# Changing a minibinder against an MSCRAMM family protein

The target is an MSCRAMM family protein from Latilactobacillus curvatus, possibly a single domain of it.

Target sequence: MAPGTLVIHNVDQRKQTPLVGATFRLETAAGKVVRQQIVIGAAGQVVVDNLKAGDYQLIQTTAATAYRVTPTPIAVKIQGNHEITPITVGNFQTAGSVIVNQVDGNTNKPLVGAKYQVQSPTGKVLVDNLKSDERGHVIIRQLPPATYRLVEVSAPIGYDTIKTPIIFIITENGVTKVIQ

Starting minibinder: MFKIRIEKEDGEYVLVVRYRDRSGRLLEVILRPGEPNDKEALEKTKAEMERLIEELEEEEEEEE

In silico complex, binder last:
């Protein structure tokens, strides 16, 4: 039986626009590696030819810059006989950023010296020692998608510490997570 | 009290939590979901944050 061809497209999950540079591995359904280091090219796709007919699984090993790897192997069936099997792998963008700004409400002067933590919903400290800068800013980058608590550990001089955590959510770029 | 809004900054939609405390300070927490963003998805996130904050405030009142 003549071999078949797999064409892998990699896209932003939400926009469906092409992504470049992700890598994949192709295994038989039983887990034997058939191809590795399959790299998505400049057009957001890659051709994998000379595949025997059969059942495979496609595993993403890396993602394009600023995107998360899709963790679940993707089943692929190759028909052979020179047929082309297209498959599209969508990825979500990685973490967003958080900026905390503080000013005196009457003068608009920036307030420096406040300290914050980012915690899990159960109170585990995930990021510590976040201090407001000379512009009254705290910048927190590279937070994975999750629900977080912003906790003020100490207030700027002359102000009371905020007792109530601020709950915030980093999503996977416009996908609302179903709570299970 | 906390107020949550969706605003457009530098061509991106952001979610802004604002808090004015009794000490007279204004605290803003600005969430930038990376590029690109989707206003509709941020509306869903805003609604969930409002629900969770409301639940936390109710729990604090019960503990007093």
């Amino acid at each position: 039986m003549a071999p078949g061809t797999l064409v892998i497209h990699n896209v932003d999950q939400r926009k469906q626009t092409p992504l470049v540079g992700a890598t994949f591995r192709l295994e038989t359904a039983a887990g034997k590696v058939v191809r590795q280091q399959i790299v998505i090219g400049a057009a957001g796709q890659v051709v994998v030819d000379n595949l025997k007919a059969g059942d495979y699984q496609l595993i993403q090993t890396t993602a394009a810059t600023a995107y998360r790897v899709t963790p679940t192997p993707i089943a692929v069936k190759i028909q052979g006989n020179h047929e082309i099997t297209p498959i599209t792998v969508g990825n979500f963008q990685t973490a967003g950023s958080v900026i905390v700004n503080q000013v005196d409400g009457n003068t608009n002067k920036p307030l420096v010296g406040a300290k914050y933590q980012v915690q899990s919903p159960t109170g585990k400290v995930l990021v510590d020692n976040l201090k407001s800068d000379e512009r009254g800013h705290v910048i927190i980058r590279q937070l994975p998608p999750a629900t977080y608590r912003l906790v003020e550990v100490s207030a700027p001089i002359g102000y009371d510490t905020i007792k109530t955590p601020i709950i915030f959510i980093i999503t996977e770029n416009g996908v609302t997570k179903v709570i299970q | 009290m906390f107020k949550i809004r969706i605003e457009k900054e530098d061509g991106e939609y952001v979610l802004v939590v604002r808090y004015r405390d009794r000490s007279g300070r204004l605290l803003e927490v600005i969430l930038r979901p990376g590029e690109p963003n989707d206003k509709e998805a941020l509306e869903k996130t805003k609604a969930e944050m409002e629900r969770l904050i409301e639940e936390l405030e109710e729990e604090e009142e019960e503990e007093e």

All structures and shifts in binding described here were predicted by computation, and none was checked by measurement.

## 1. Arg25 to Gln

Changing binder Arg25 to Gln was predicted to be tolerated. The arginine had formed a salt bridge with target Glu152, hydrogen-bonded to Gln102 and the Asp160 backbone, and rested against Leu111, Tyr159 and Ile162. The new design could not be placed reliably, so its contacts offered no explanation. The starting design remained the parent.

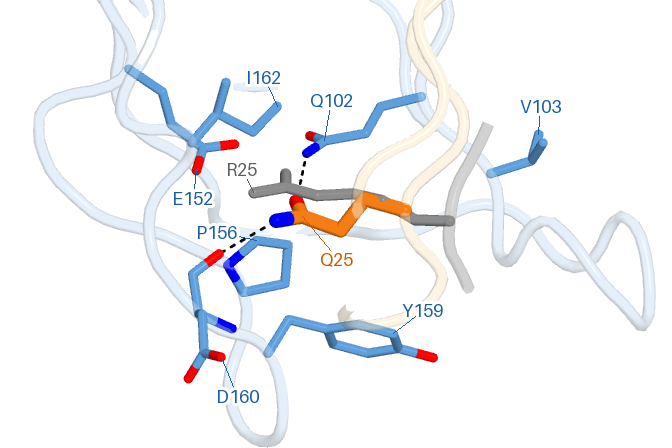
Arg25 to Gln near target Gln102, Glu152 and Asp160, with the old side chain gray, the new one orange and target residues blue. Only one of the repeated predictions is pictured each time, with dashes for its possible hydrogen bonds; the discussion ignores those that don't recur across predictions.

## 2. Ile53 to Asn

With Ile53 changed to Asn, the design was a far better predicted binder and became the parent. On the binder's helix, isoleucine had only grazed target Ile167. Asparagine lay against that residue and hydrogen-bonded to its backbone, while binder Pro36 gained contact with target Phe92. An amide can satisfy an exposed strand backbone as a hydrocarbon cannot, which probably explains the gain.

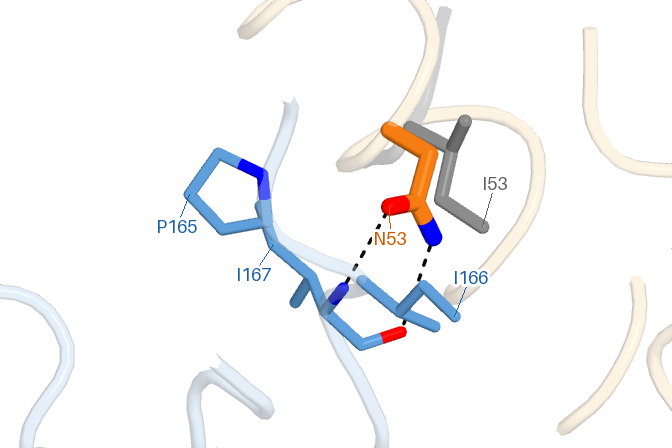
Ile53 to Asn beside target Pro165, Ile166 and Ile167.

## 3. Arg25 to Met

Arg25 to Met gave a poorer predicted binder and was dropped. Methionine still touched target Leu111, Tyr159 and Ile162 but lost the salt bridge and hydrogen bonds. Since neutral glutamine had been tolerated, polarity may matter more here than charge.

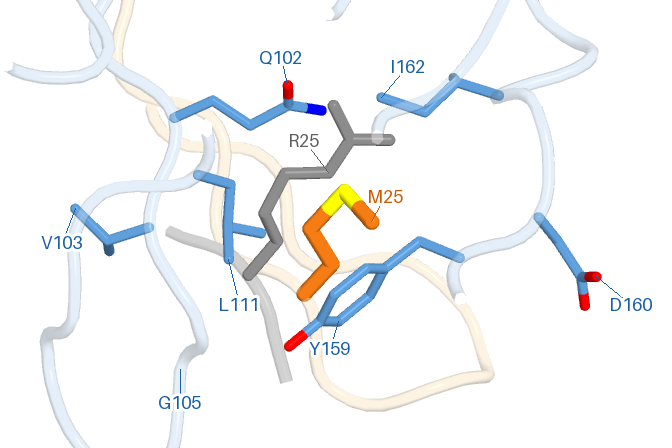
Arg25 to Met among target Gln102, Leu111, Tyr159 and Ile162.

## 4. Arg20 to Lys

Arg20 to Lys was predicted to be harmless, though not worth keeping. Arginine had leaned on target Gly105, whereas lysine found no lasting partner, suggesting that this contact contributed little.

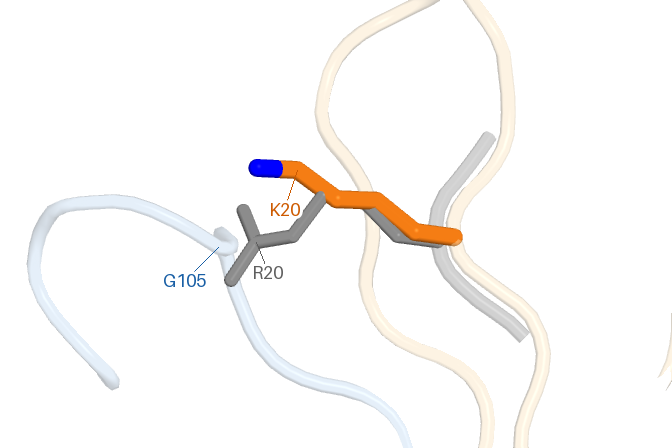
Arg20 to Lys near target Gly105.

## 5. Pro36 to Asp and Thr45 to Glu

Together, Pro36 to Asp and Thr45 to Glu were predicted to be severely damaging, and the parent stayed. Proline had touched target Phe92, and threonine target Ile169. Charges facing these nonpolar residues may have been costly, but the modelled complex was too uncertain to show this, and neither change was tried alone.

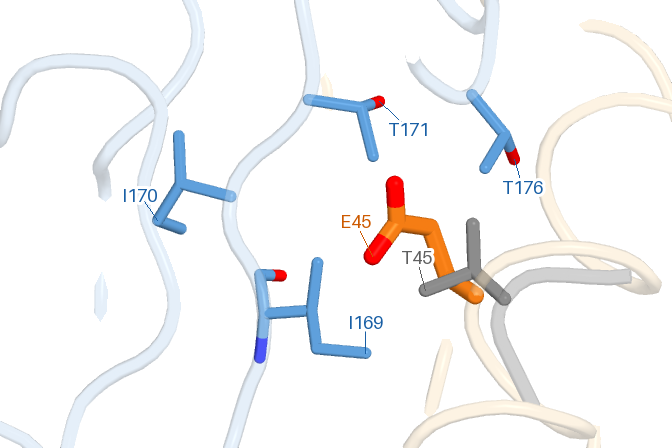
Thr45 to Glu near target Ile169, Ile170 and Thr171, with the new design laid onto the parent's pose.

## 6. Pro33 to Gly

Pro33 to Gly left predicted binding about level and was not retained. The loop proline had contacted target Ile170 and made backbone hydrogen bonds to Thr171, while glycine only brushed Ala95, Gly96, Thr171 and Asn173. The contacts did not reveal why this loss was tolerated.

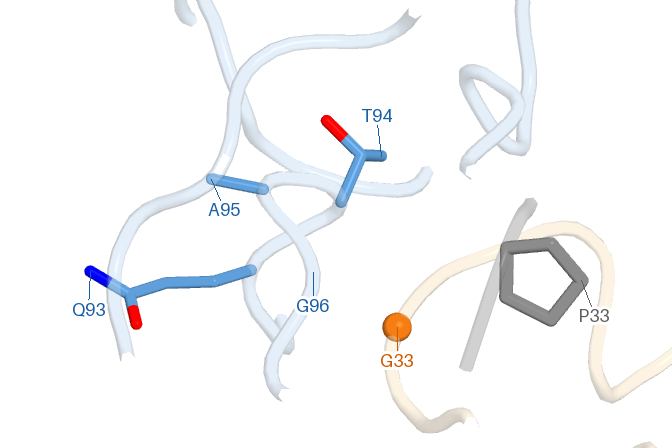
Pro33 to Gly near target Gln93 to Gly96, with the old binder laid onto the new pose.

## 7. Asn53 to Leu

The design carrying Asn53 to Leu was expected to be a weaker binder, so asparagine stayed. Leucine is similar in size, but it lost the hydrogen bond to the target's Ile167 backbone and held no consistent contact. Binder Pro36 also left target Phe92. This pointed to the amide, more than bulk, as the useful feature.

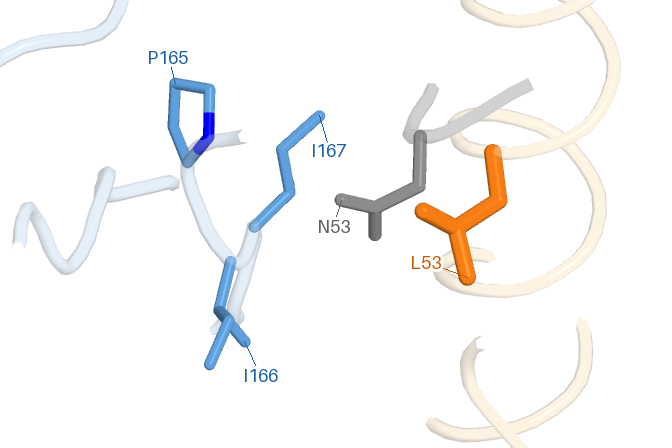
Asn53 to Leu beside target Pro165, Ile166 and Ile167.

## 8. Leu31 to Phe

Leu31 to Phe was predicted to be advantageous, and this design became the parent. Both side chains reached from the binder's third strand to target Val98 and Phe168, so the larger aromatic ring may simply have filled this hydrophobic patch better. Elsewhere, binder Ser23 gained a hydrogen bond to the target's Asp160 backbone and binder Leu27 met target Ile162, while binder Val29 lost target Leu150.

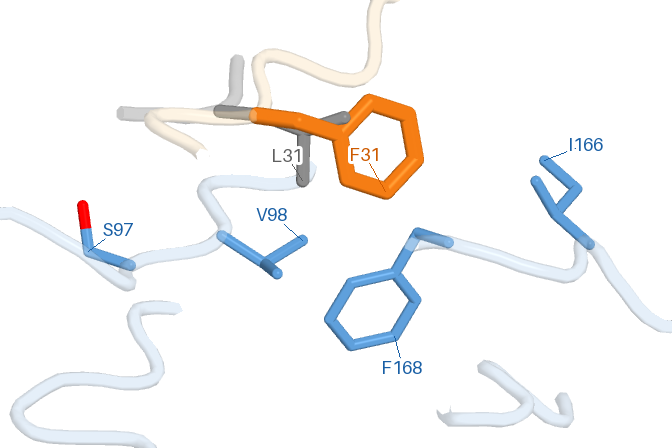
Leu31 to Phe beside target Val98 and Phe168.

## 9. Glu35 to Asp

Shortening Glu35 to Asp produced a much poorer predicted binder, which was discarded. The salt bridge with target Arg68 survived, but the loop residue's backbone hydrogen bonds to target Thr171, Glu172 and Asn173 disappeared. The binder shifted, losing contacts with target Gly105, Ile162 and Ile169 and bringing its own Arg32 near the like-charged target Arg14. Holding a charge on a shorter side chain may have pulled the binder out of position.

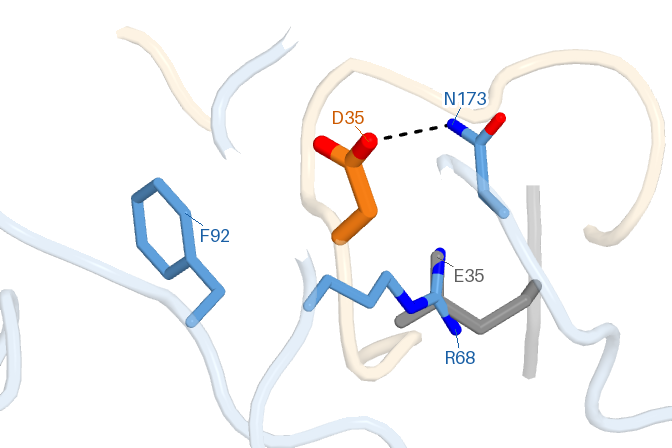
Glu35 to Asp near target Arg68, Phe92 and Asn173, with the old binder laid onto the new pose.

## 10. Asp10 to Glu and Glu60 to Asp

The pair Asp10 to Glu and Glu60 to Asp was predicted to be tolerated, and the parent was kept. Position 10 lost a backbone hydrogen bond to target Arg14, and position 60 lost its hydrogen bond to target Thr164. Neither bond appeared essential.

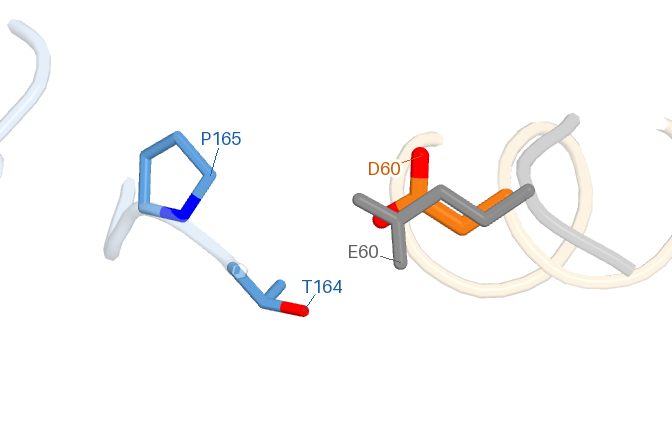
Glu60 to Asp near target Thr164 and Pro165.

## 11. Tyr19 to Met

Tyr19 to Met was predicted to be harmless and was not carried forward. A glancing contact with target Ile162 gave way to an equally light one with Ile166. Binder Leu27 traded target Ile162 for Val100, and binder Val29 regained target Leu150, with no apparent net benefit.

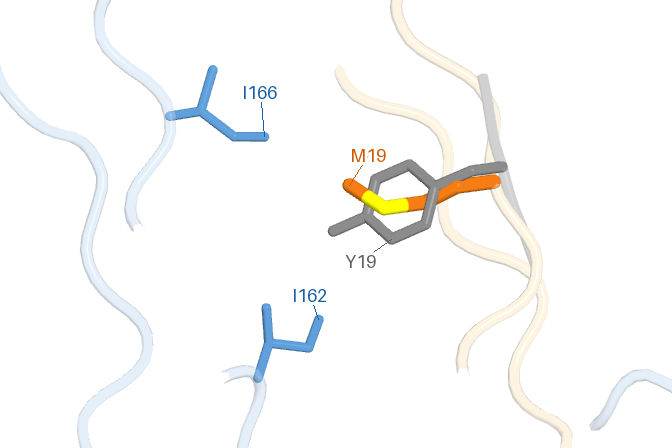
Tyr19 to Met near target Ile162 and Ile166.

## 12. Pro33 to Gln and Gly34 to Pro

Combining Pro33 to Gln with Gly34 to Pro was predicted to be helpful and gave the next parent. The old proline had bonded to target Thr171 through its backbone. Glutamine hydrogen-bonded to Thr171 and the Ile169 backbone and touched Ile170. Where glycine had skimmed target Ala95 and Gly96, the new proline settled against them and against Thr94, Ile170 and Thr171. Binder Glu35 also gained a salt bridge with target Arg14. Added polar bonds and a stiffer, better-fitting loop could both have contributed, and the two changes could not be credited separately.

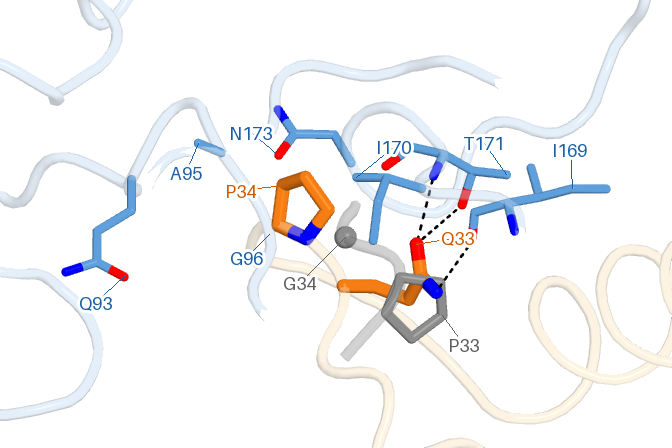
Pro33 to Gln and Gly34 to Pro near target Ala95, Gly96 and Ile169 to Thr171, with the old binder laid onto the new pose.

## 13. Asp10 to Asn

Asp10 to Asn made little predicted difference and was set aside. Its faint contact with target Arg14 vanished, as did the salt bridge from binder Glu12 to that arginine, suggesting that both were peripheral.

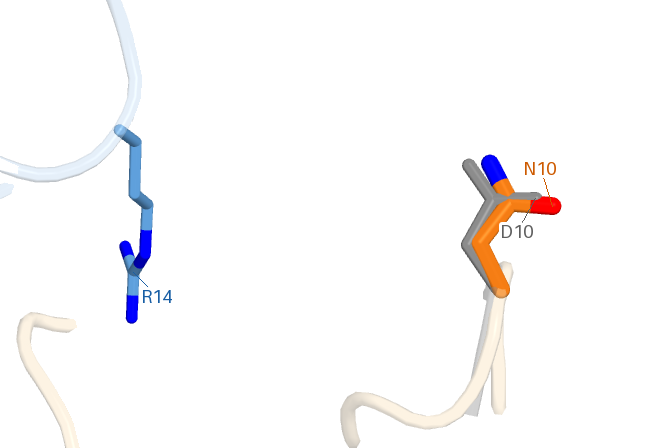
Asp10 to Asn near target Arg14.

## 14. Glu35 to Asn and Leu56 to Ala

Glu35 to Asn with Leu56 to Ala was predicted to be tolerated, leaving the parent in place. Position 35 gave up target Phe92 and the Arg14 salt bridge, but no longer held a negative charge near target Asp12, which may have compensated. Alanine only grazed target Ile167, where leucine had covered it and Pro165. Asparagine is as short as aspartate, so length alone seemed not to explain design 9, although the surrounding loop now differed.

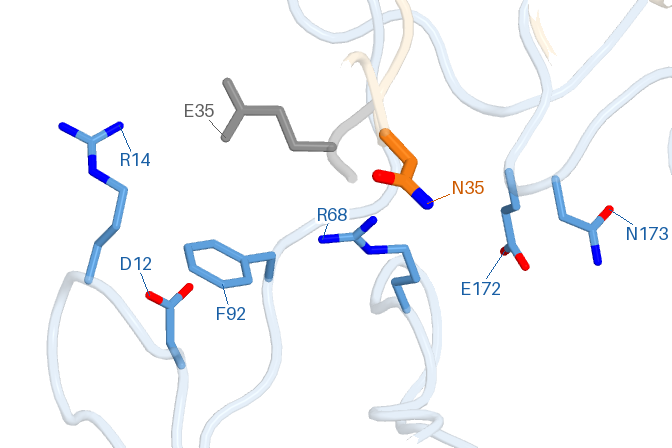
Glu35 to Asn near target Asp12, Arg14, Arg68 and Phe92.

## 15. Asn53 to Val

Asn53 to Val was predicted to be harmful and was rejected. Valine made only slight contact with target Ile167 and could not hydrogen-bond to its backbone, the same shortcoming as isoleucine and leucine. Binder Glu35 also lost target Arg14 and Phe92.

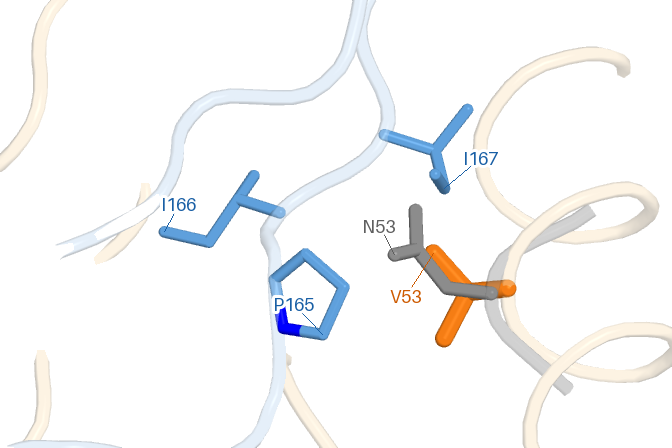
Asn53 to Val beside target Pro165, Ile166 and Ile167.

## What the target wants from a binder

The best overall was design 12, carrying Leu31 to Phe, Pro33 to Gln, Gly34 to Pro and Ile53 to Asn. It was expected to be a far stronger binder than the start, and its interface was modelled with confidence.

Final sequence: MFKIRIEKEDGEYVLVVRYRDRSGRLLEVIFRQPEPNDKEALEKTKAEMERLNEELEEEEEEEE

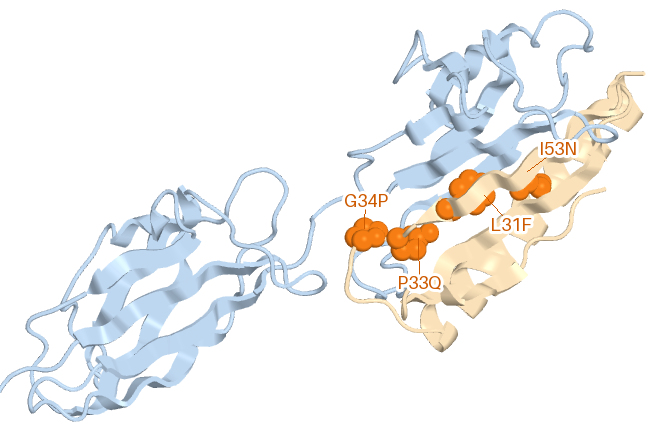
The final complex, with the target pale blue, the binder pale orange and the changed side chains as orange spheres.

The predictions favor a binder strand, Gly24 to Arg32, that pairs backbone to backbone with target Ser97 to Gly105, alongside a helix covering target Ile167 to Ile169. The clearest preference is for asparagine at binder position 53, hydrogen-bonded to the target's Ile167 backbone. They also favor phenylalanine at 31 against target Val98 and Phe168, Gln33 with Pro34 beside target Ala95, Gly96 and Ile169 to Thr171, and a polar side chain at 25 near target Gln102 and Glu152.

Binder positions 10, 19, 20, 56 and 60 accepted the changes tried. The predictions argue against aliphatic residues at 53, methionine at 25, aspartate at 35 (tried only in the original loop), and the combination of acids at 36 and 45, which face target Phe92 and Ile169.